Substitutions in an antibody Fv against dihydrodipicolinate reductase from Paracoccaceae

Target, dihydrodipicolinate reductase (possibly one domain of it): MKSAAIAILLLIGASGAASAQEVWNRLKGLDLNNGLVAQRLRFDDGATQSFGEDGSTRYAGDTSRRGHWKVAEDKLCAAWPPTVDWACYRVHRSGDGKRLRFTAEDGSETFATYMSR
Starting antibody Fv, heavy chain then light chain: VH: QVQLPESGPRLVKPSETLSLTCSVSGESITSGDYEWTWIRQHPGKGLEWIGNILYDGLAIYSPSLKTRLTISIDTSKNQFYLRLNSATAADTAVYYCARSLIVGINGPFFDAGLGVWGQGTTVTVSS VL: DIVMTQSPLSLPVTPGEPASISCRSSQSLVDPYGKSWLDWYLQKPGQSPQLLIYLASNRASGVPDRFSGSGSGTYFTLKISRVEAEDVGVYYCMQNLQYPDTFGQGTKVEIK

Here is the predicted structure of the unmutated complex.
């Protein structure tokens, strides 16, 4: 139950592939933090997520969750209680700056688009 | 001081929409760190969390009400709203708006939790 | 949904004496930083609820030091070291770790 809940919240957003012409730039450290803070994202499956400056995050989808986020070792790490373990992702931004790709440790990918406020 | 008066019709007919407004005064609703929250209390009963909204419009709903519920926010008016469609007698309650602070890793510099409440407004769903 | 169970549901008290209310959650309320996301609220007669304790043990601003919270994980206690007449009302625990936020049934504290 616990492992599946973590995977559902972050890894199942949506799948897609970058086009052969699309450039993806790795976000690290402060650039990663600044690329998420105070932003709302829409995943390809329609779920949304917001990232608070205080390290809080909220996910609204089929199951909605409060979670915690941080940037550690140039990755986005999130924890979704009741699970206390952190799951970490490499994050890339598309060349046009409109989309994000999240790559889990197992190589699975999830895609989101920045939303206007 | 921050105040959260609720307003709206006190009597709603069955099948109609229950609509309430929470007016925020004493601070900007756009602070970014709060969940703007609706809570209700049925006659003689305890408290029930209904849902909340962030200043950016992200709304979270109680699963039991999700199919009938819309929470929205208007930052230019410093207000947030509750709409509950297809009202029944089971929706009769005192409705509160409240401000919740959910503390991150920096610890509590301010009171976390539902630290500010409106005075409550009674809504009766009846023929 | 996380179920919150309070005990007792009714608590008659004599002013000057201590009182204790317990709250149990159906799941752990611990976050990755070791904090338990359990609040206590008091609703005095005719009033809106007011926050007493947040994150299991932190007293909210303006709350007298006779109120204290303790516990972690799934079992929590609110204590009033010396009950005063103004402390009557219904006390609720609440978890805000996991949506939907859920309250206990309430403990009615009243003067004997």
């Amino acid at each position: 139950m616990k492992s599946a809940a973590i995977a559902i919240l972050l890894l199942i957003g949506a799948s897609g592939a970058a086009s052969a012409q699309e450039v993806w730039n790795r976000l690290k450290g402060l650039d990663l933090n600044n690329g998420l803070v105070a932003q709302r994202l829409r995943f390809d499956d329609g779920a949304t997520q917001s990232f608070g400056e205080d390290g809080s995050t909220r996910y609204a989808g089929d199951t909605s969750r409060r979670g915690h986020w941080k940037v550690a070792e140039d990755k986005l790490c999130a924890a979704w209680p009741p699970t206390v373990d952190w799951a970490c992702y490499r994050v890339h931004r598309s060349g046009d700056g409109k989309r994000l790709r999240f790559t889990a440790e197992d190589g699975s990918e999830t895609f989101a688009t920045y939303m206007s406020r | 001081q921050v105040q959260l008066p609720e307003s709206g019709p006190r009597l709603v007919k069955p099948s109609e929409t229950l609509s309430l407004t929470c007016s925020v005064s004493g601070e900007s609703i756009t602070s970014g760190d709060y969940e703007w929250t609706w809570i209700r209390q049925h006659p003689g009963k305890g408290l029930e969390w209904i849902g909340n909204i962030l200043y950016d419009g992200l709304a979270i709903y109680s699963p039991s009400l999700k199919t009938r519920l819309t929470i929205s926010i208007d930052t230019s008016k410093n207000q947030f709203y509750l709409r509950l469609n297809s009202a029944t007698a089971a929706d009769t309650a005192v409705y509160y708006c409240a401000r919740s602070l959910i503390v991150g890793i920096n610890g509590p510099f301010f009171d976390a939790g539902l630290g500010v409440w409106g005075q409550g407004t009674t809504v009766t769903v009846s023929s | 949904d996380i179920v919150m169970t309070q005990s007792p549901l009714s608590l008659p008290v004599t002013p000057g004496e201590p009182a204790s209310i317990s709250c149990r959650s159906s799941q752990s309320l611990v976050d990755p930083y070791g904090k338990s996301w359990l609040d206590w609220y008091l609703q005095k007669p005719g009033q809106s609820p007011q926050l007493l304790i947040y994150l299991a043990s932190n007293r909210a601003s303006g709350v007298p030091d006779r109120f204290s919270g303790s516990g972690s994980g799934t079992y929590f206690t609110l204590k009033i070291s010396r009950v005063e007449a103004e402390d009557v009302g219904v006390y609720y625990c609440m978890q805000n770790l996991q949506y939907p936020d859920t309250f206990g049934q309430g403990t009615k504290v009243e003067i004997k």

The target belongs to an enzyme family that works in bacterial lysine synthesis. The binder is the paired variable domains of an antibody; H: marks its heavy chain, L: its light chain, and residues without a prefix are called the target's. Numbering runs sequentially along each chain. All structures and binding outcomes here were computed from predicted interfaces; nothing was measured.

The site has two characters. One part, mostly strand, is rich in positive charge: target Arg40, Arg58, Arg65 and Arg66, with Gln49, Ser50, Ala60 and Ser64 among them and acidic Asp54 in a nearby loop. The other is more hydrophobic: target His68, Ala79, Pro81, Pro82, Val84 and Trp86. In the starting model the heavy chain covered Arg40, Arg58 and Ala60, while the light chain covered the hydrophobic patch and reached Arg66. Each trial below was compared with the working design, the best found up to that point.

Trial 1 combined tryptophan in place of H:Glu35 with alanine in place of L:Tyr99. H:Glu35, in the first heavy-chain binding loop (CDR-H1), formed salt bridges with target Arg58 and Arg66. L:Tyr99, in CDR-L3, lay against target Ser64, Arg65 and Arg66 and hydrogen-bonded to Arg66. Binding to the target was predicted to be greatly diminished by the pair, and the working design stayed as it was. The model did not settle on a reliable bound arrangement, so no new contacts can be read. A likely reason is that the pair removed both a negative charge and an aromatic ring from an arginine-rich area.

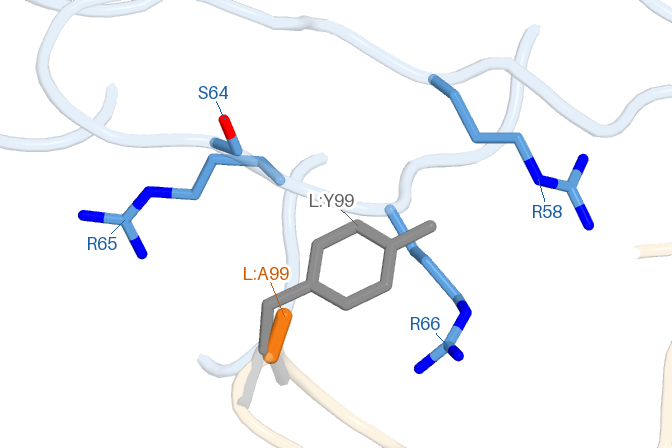
Alanine (orange) in place of L:Tyr99 (gray), placed on the earlier design's pose, near target Arg58, Ser64, Arg65 and Arg66 (blue). The close-ups each come from a single predicted structure, whose polar contacts are dashed; only those that persist from model to model count as bonds in the text.

Trial 2 placed alanine at H:Asp56 and glycine at L:Asp31. H:Asp56, in CDR-H2, made a salt bridge to target Arg40 and a hydrogen bond to Ser50, and its backbone also bonded to Arg40. L:Asp31, in CDR-L1, rested on target His68. The double variant was scored against the working design, and its predicted binding was judged far worse; it was not kept. Again no dependable pose emerged. Losing the charged partner of Arg40 may have contributed, but the two substitutions cannot be separated.

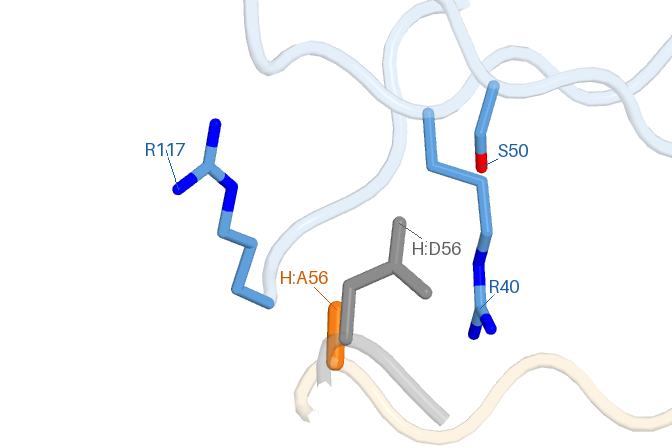
Alanine in place of H:Asp56, placed on the earlier design's pose, near target Arg40, Ser50 and Arg117.

Trial 3 tested serine in place of L:Asp31 alone, at the same contact with target His68. Modeling suggested that the binder roughly retained its affinity for the target, and the working design kept its aspartate. The serine made only a slight contact with target Val84. Nearby, L:Tyr33 gained a hydrogen bond to His68 but no longer packed against Trp86. Such exchanges may have balanced out, which would suggest that the negative charge at L:31 is not essential.

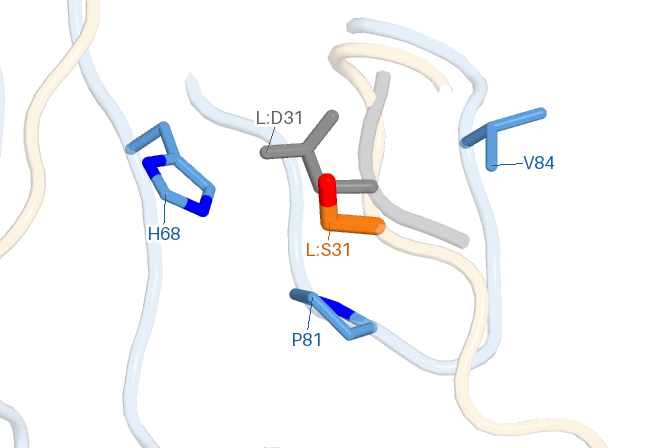
Serine in place of L:Asp31, near target His68, Pro81 and Val84.

Trial 4 paired leucine in place of H:Ile60 with arginine in place of L:Tyr99. H:Ile60, in CDR-H2, packed against target Ala60 and Ser64; L:Tyr99 still had its contacts with Ser64, Arg65 and Arg66. The predicted outcome for this pair, with the working design as the point of comparison, was a large loss, so neither change was carried forward. The bound pose was unreliable. Arginine would bring positive charge towards target arginines, a plausible source of repulsion, though the leucine may also have played a part.

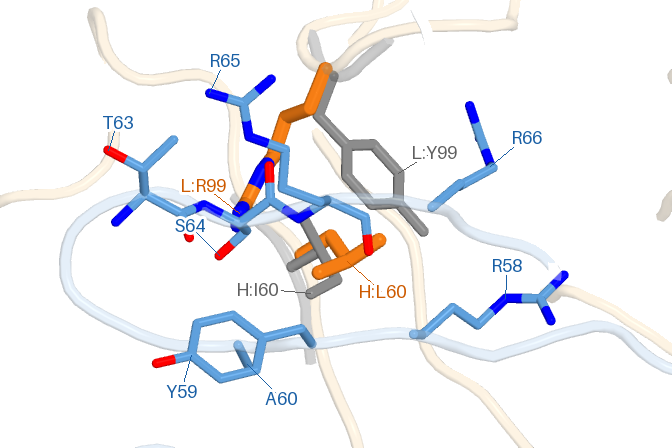
Arginine in place of L:Tyr99 and leucine in place of H:Ile60, placed on the earlier design's pose, near target Arg58, Tyr59, Ala60, Thr63, Ser64, Arg65 and Arg66.

Trial 5 examined alanine in place of H:Glu35 together with histidine in place of L:Trp37. The glutamate held its salt bridges with target Arg58 and Arg66, while L:Trp37, in CDR-L1, packed on His68. Binding was predicted to be strongly diminished, and the working design was unchanged. With no trustworthy pose, contacts offer no direct explanation. Alanine cannot replace the glutamate's charge, which is one likely factor.

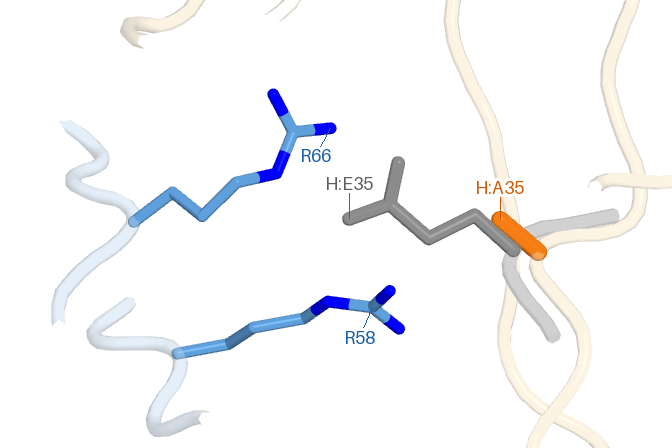
Alanine in place of H:Glu35, near target Arg58 and Arg66.

Trial 6 put tyrosine in place of H:Phe109 and isoleucine in place of L:Pro32. H:Phe109, in CDR-H3, had no steady contact with the target. L:Pro32, in CDR-L1, packed against target His68, Ala79, Val84 and Trp86. The double variant was scored against the working design and its predicted binding was judged better, so both substitutions were carried forward. L:Ile32 kept all four contacts and added Asp85, while H:Tyr109 still lacked a steady one. The larger hydrophobic side chain at L:32 probably suits this patch, though the pair does not prove which change helped.

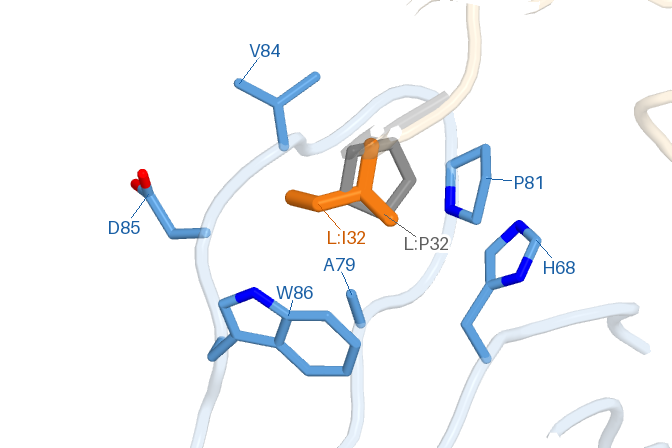
Isoleucine in place of L:Pro32, near target His68, Ala79, Pro81, Val84, Asp85 and Trp86.

Trial 7 introduced asparagine in place of H:Asp56 and returned L:Ile32 to proline. H:Asp56 now packed on target Arg40, with hydrogen bonds to Arg40 through its backbone and to Ser50; L:Ile32 had the contacts just described. Modeling suggested that the binder lost much of its affinity for the target, and isoleucine and aspartate both stayed in the working design. H:Asn56 kept its hydrogen bonds but not its packing on Arg40. L:Pro32 touched Pro81 but lost Asp85 and Trp86. Reduced hydrophobic contact at L:32 is a plausible cause, not an isolated one.

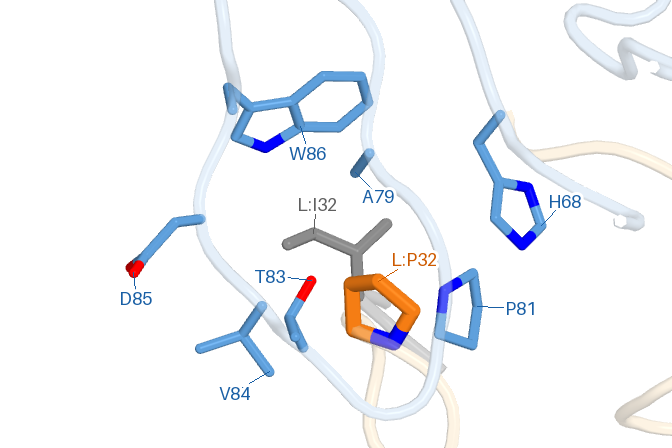
Proline in place of L:Ile32, near target His68, Ala79, Pro81, Thr83, Val84, Asp85 and Trp86.

Trial 8 changed two heavy-chain positions: phenylalanine in place of H:Glu35 and methionine in place of H:Ile60. The first had salt bridges with target Arg58 and Arg66, and the second packed against Ala60 and Ser64. The predicted outcome, compared with the working design, was a large loss, and neither was adopted. No reliable pose was found. Phenylalanine has bulk but no negative charge to offer the two arginines, which may explain part of the result.

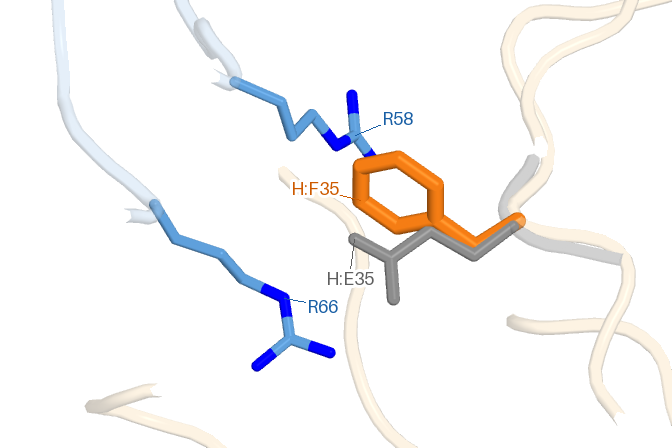
Phenylalanine in place of H:Glu35, placed on the earlier design's pose, near target Arg58 and Arg66.

Trial 9 examined tyrosine in place of L:Ile32 and leucine in place of L:Asp101. The isoleucine sat on the patch around target His68, Val84 and Trp86; L:Asp101, in CDR-L3, made a salt bridge with Arg66. Binding was predicted to be greatly diminished, and the working design stood. The pose could not be trusted. Leucine cannot form the salt bridge to Arg66, a likely cost, but the effect of tyrosine remains unresolved.

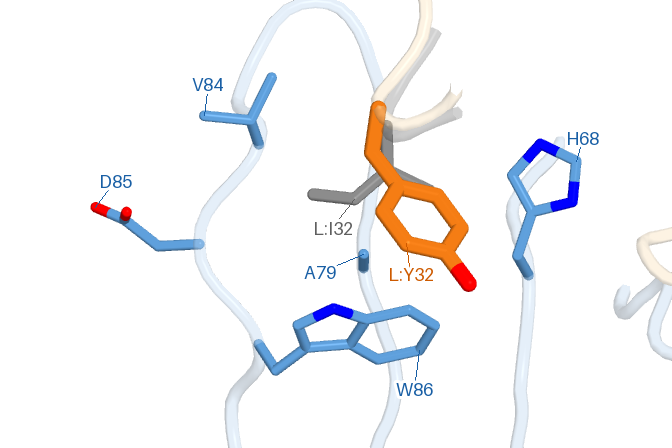
Tyrosine in place of L:Ile32, near target His68, Ala79, Val84, Asp85 and Trp86.

Trial 10 placed asparagine at both H:Asp33 and H:Asp56. H:Asp33, in CDR-H1, had stood near target Asp54, which carries the same charge. H:Asp56 had its contacts with Arg40 and Ser50. The double variant was scored against the working design, and its predicted binding was judged better; both asparagines were carried forward. H:Asn33 made slight contact with target Gly52, Asp54 and Ser56, while H:Asn56 kept only its backbone hydrogen bond to Arg40. Relief of the charge repulsion at H:33 is the likeliest benefit, though the pair leaves this unproven.

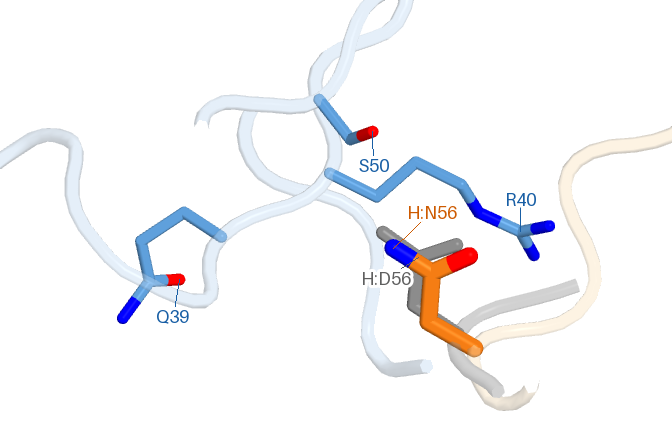
Asparagine in place of H:Asp56, near target Gln39, Arg40 and Ser50.

Trial 11 tested lysine in place of L:Trp37 alone. By this stage the tryptophan no longer had a steady contact with the target. Modeling suggested that the binder gained affinity for the target, and the lysine joined the working design. It made no steady contact either. Elsewhere, H:Asn33 gained a hydrogen bond to target Ser56 and H:Asp111 a salt bridge with Arg58, while H:Gly104 lost a backbone hydrogen bond to Asp54. These contacts do not show how a change at L:37 would produce the gain.

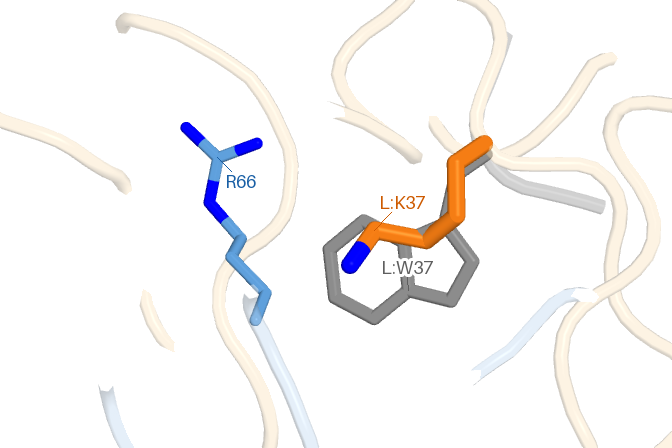
Lysine in place of L:Trp37, with target Arg66 shown.

Trial 12 joined tryptophan in place of H:Glu35 with methionine in place of H:Leu54. The glutamate bridged target Arg58 and Arg66, and H:Leu54, in CDR-H2, packed on Arg58. The predicted outcome, with the working design as the comparison, was a large loss, and both original residues remained. No dependable pose was obtained. Loss of the glutamate's charge is again a reasonable suspect; methionine's share is unknown.

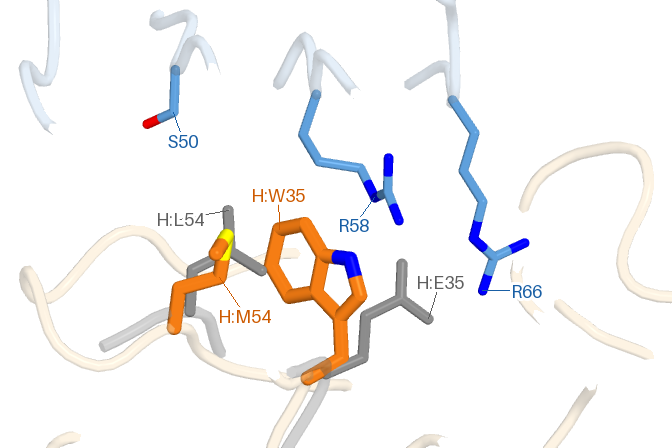
Tryptophan in place of H:Glu35 and methionine in place of H:Leu54, placed on the earlier design's pose, near target Ser50, Arg58 and Arg66.

Trial 13 examined methionine in place of H:Phe110 and histidine in place of L:Tyr99. H:Phe110, in CDR-H3, grazed target His68. L:Tyr99 packed on Arg58, Ser64, Arg65 and Arg66 and hydrogen-bonded to Arg58. Binding was predicted to be much diminished, and the working design was retained. The pose was again uncertain. Histidine is smaller than tyrosine and may cover the arginines less well, but the methionine could also matter.

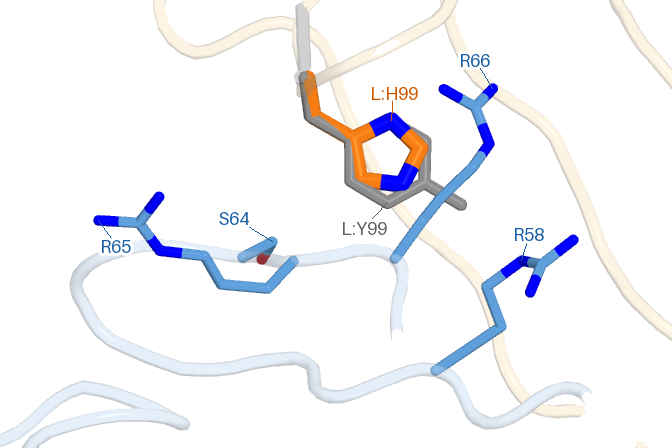
Histidine in place of L:Tyr99, placed on the earlier design's pose, near target Arg58, Ser64, Arg65 and Arg66.

Trial 14 put histidine in place of H:Gly57 and serine in place of H:Asp111. H:Gly57, in CDR-H2, gave a backbone hydrogen bond to target Arg40; H:Asp111, in CDR-H3, had a salt bridge with Arg58. The double variant was scored against the working design, and its predicted binding was judged far worse, so neither change was kept. No firm pose was available. Serine lacks the charge needed for the salt bridge, and histidine adds bulk where there was none; either could have contributed.

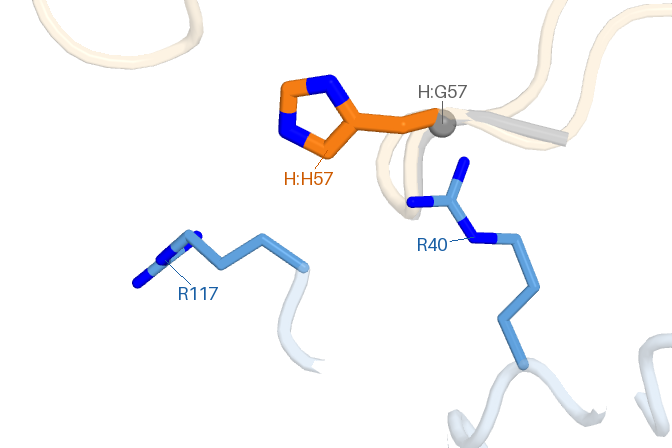
Histidine in place of H:Gly57, placed on the earlier design's pose, near target Arg40 and Arg117.

Trial 15 combined phenylalanine in place of H:Leu58 with tyrosine in place of L:Gln98. H:Leu58, in CDR-H2, packed across target Arg40, Thr48, Gln49, Ser50, Arg58 and Ala60. L:Gln98, in CDR-L3, lightly touched Arg66, Pro81 and Pro82. Modeling suggested that the binder gained affinity for the target, and both substitutions were carried forward. H:Phe58 kept its contacts and added Tyr59, while L:Tyr98 packed on Pro82. The larger aromatic side chains probably offer more surface for packing, although their separate effects are unknown.

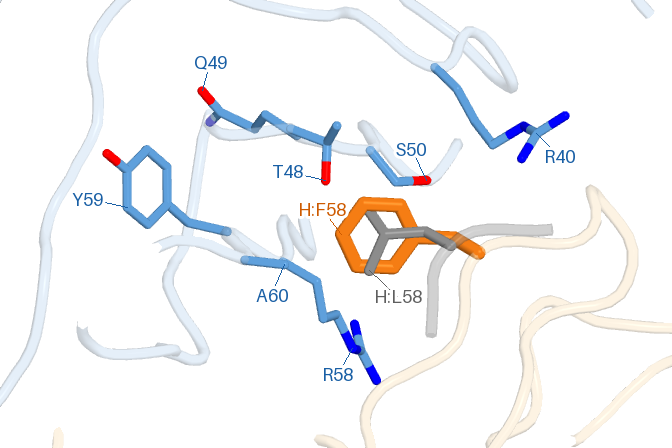
Phenylalanine in place of H:Leu58, near target Arg40, Thr48, Gln49, Ser50, Arg58, Tyr59 and Ala60.

Trial 16 tested alanine in place of H:Asn56 alone. The asparagine's side chain now hydrogen-bonded to the backbone of target Ala38 and to Ser50 and packed on Arg40, while its own backbone bonded to Arg40. The predicted outcome, against the working design, was a large loss, and the asparagine stayed. H:Ala56 kept only the backbone hydrogen bond. Because nothing else was changed, the result points to the polar side chain itself, whose hydrogen bonds alanine cannot replace.

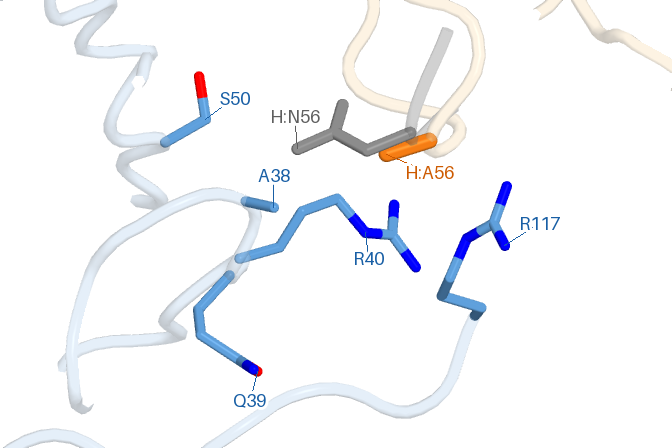
Alanine in place of H:Asn56, near target Ala38, Gln39, Arg40, Ser50 and Arg117.

The best design overall was therefore the one from trial 15, predicted to bind far better than the start. It carries H:Asn33, H:Asn56, H:Phe58, H:Tyr109, L:Ile32, L:Lys37 and L:Tyr98.

Final antibody Fv, heavy chain then light chain: VH: QVQLPESGPRLVKPSETLSLTCSVSGESITSGNYEWTWIRQHPGKGLEWIGNILYNGFAIYSPSLKTRLTISIDTSKNQFYLRLNSATAADTAVYYCARSLIVGINGPYFDAGLGVWGQGTTVTVSS VL: DIVMTQSPLSLPVTPGEPASISCRSSQSLVDIYGKSKLDWYLQKPGQSPQLLIYLASNRASGVPDRFSGSGSGTYFTLKISRVEAEDVGVYYCMQNLYYPDTFGQGTKVEIK

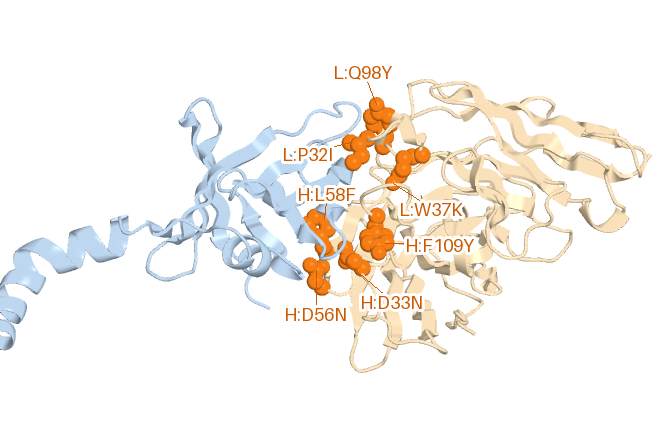
The whole final complex, with the target pale blue, the binder pale orange, and the side chains that differ from the start shown as orange spheres.

For this target, the predictions favor a binder that answers the arginines with negative charge and covers the remaining surface with well-fitted hydrophobic and aromatic groups. H:Glu35 bridges target Arg58 and Arg66; alanine, phenylalanine and tryptophan there all appeared in strongly losing trials, though always with a second change. L:Asp101 and H:Asp111 are also best left acidic, on similarly shared evidence. At H:56 a side chain able to hydrogen-bond is favored: asparagine served well in the later designs, and its replacement by alanine alone was costly. At H:33, near target Asp54, neutral asparagine looks preferable to aspartate.

On the hydrophobic side, isoleucine is favored at L:32 over proline or tyrosine, with the caveat that every comparison included another substitution. Phenylalanine at H:58 and tyrosine at L:98 came in together and are best kept together until tested apart. L:Tyr99 should probably remain tyrosine, since alanine, arginine and histidine all fell in losing pairs, and H:Ile60, H:Leu54, H:Phe110 and H:Gly57 are safest unchanged for the same qualified reason. L:31 seems tolerant of serine, and lysine at L:37 is favored without a clear contact to explain it. The main things to avoid are losing acidic partners of the target's arginines, adding positive charge beside them, placing negative charge near Asp54, and trimming the side chain at H:56.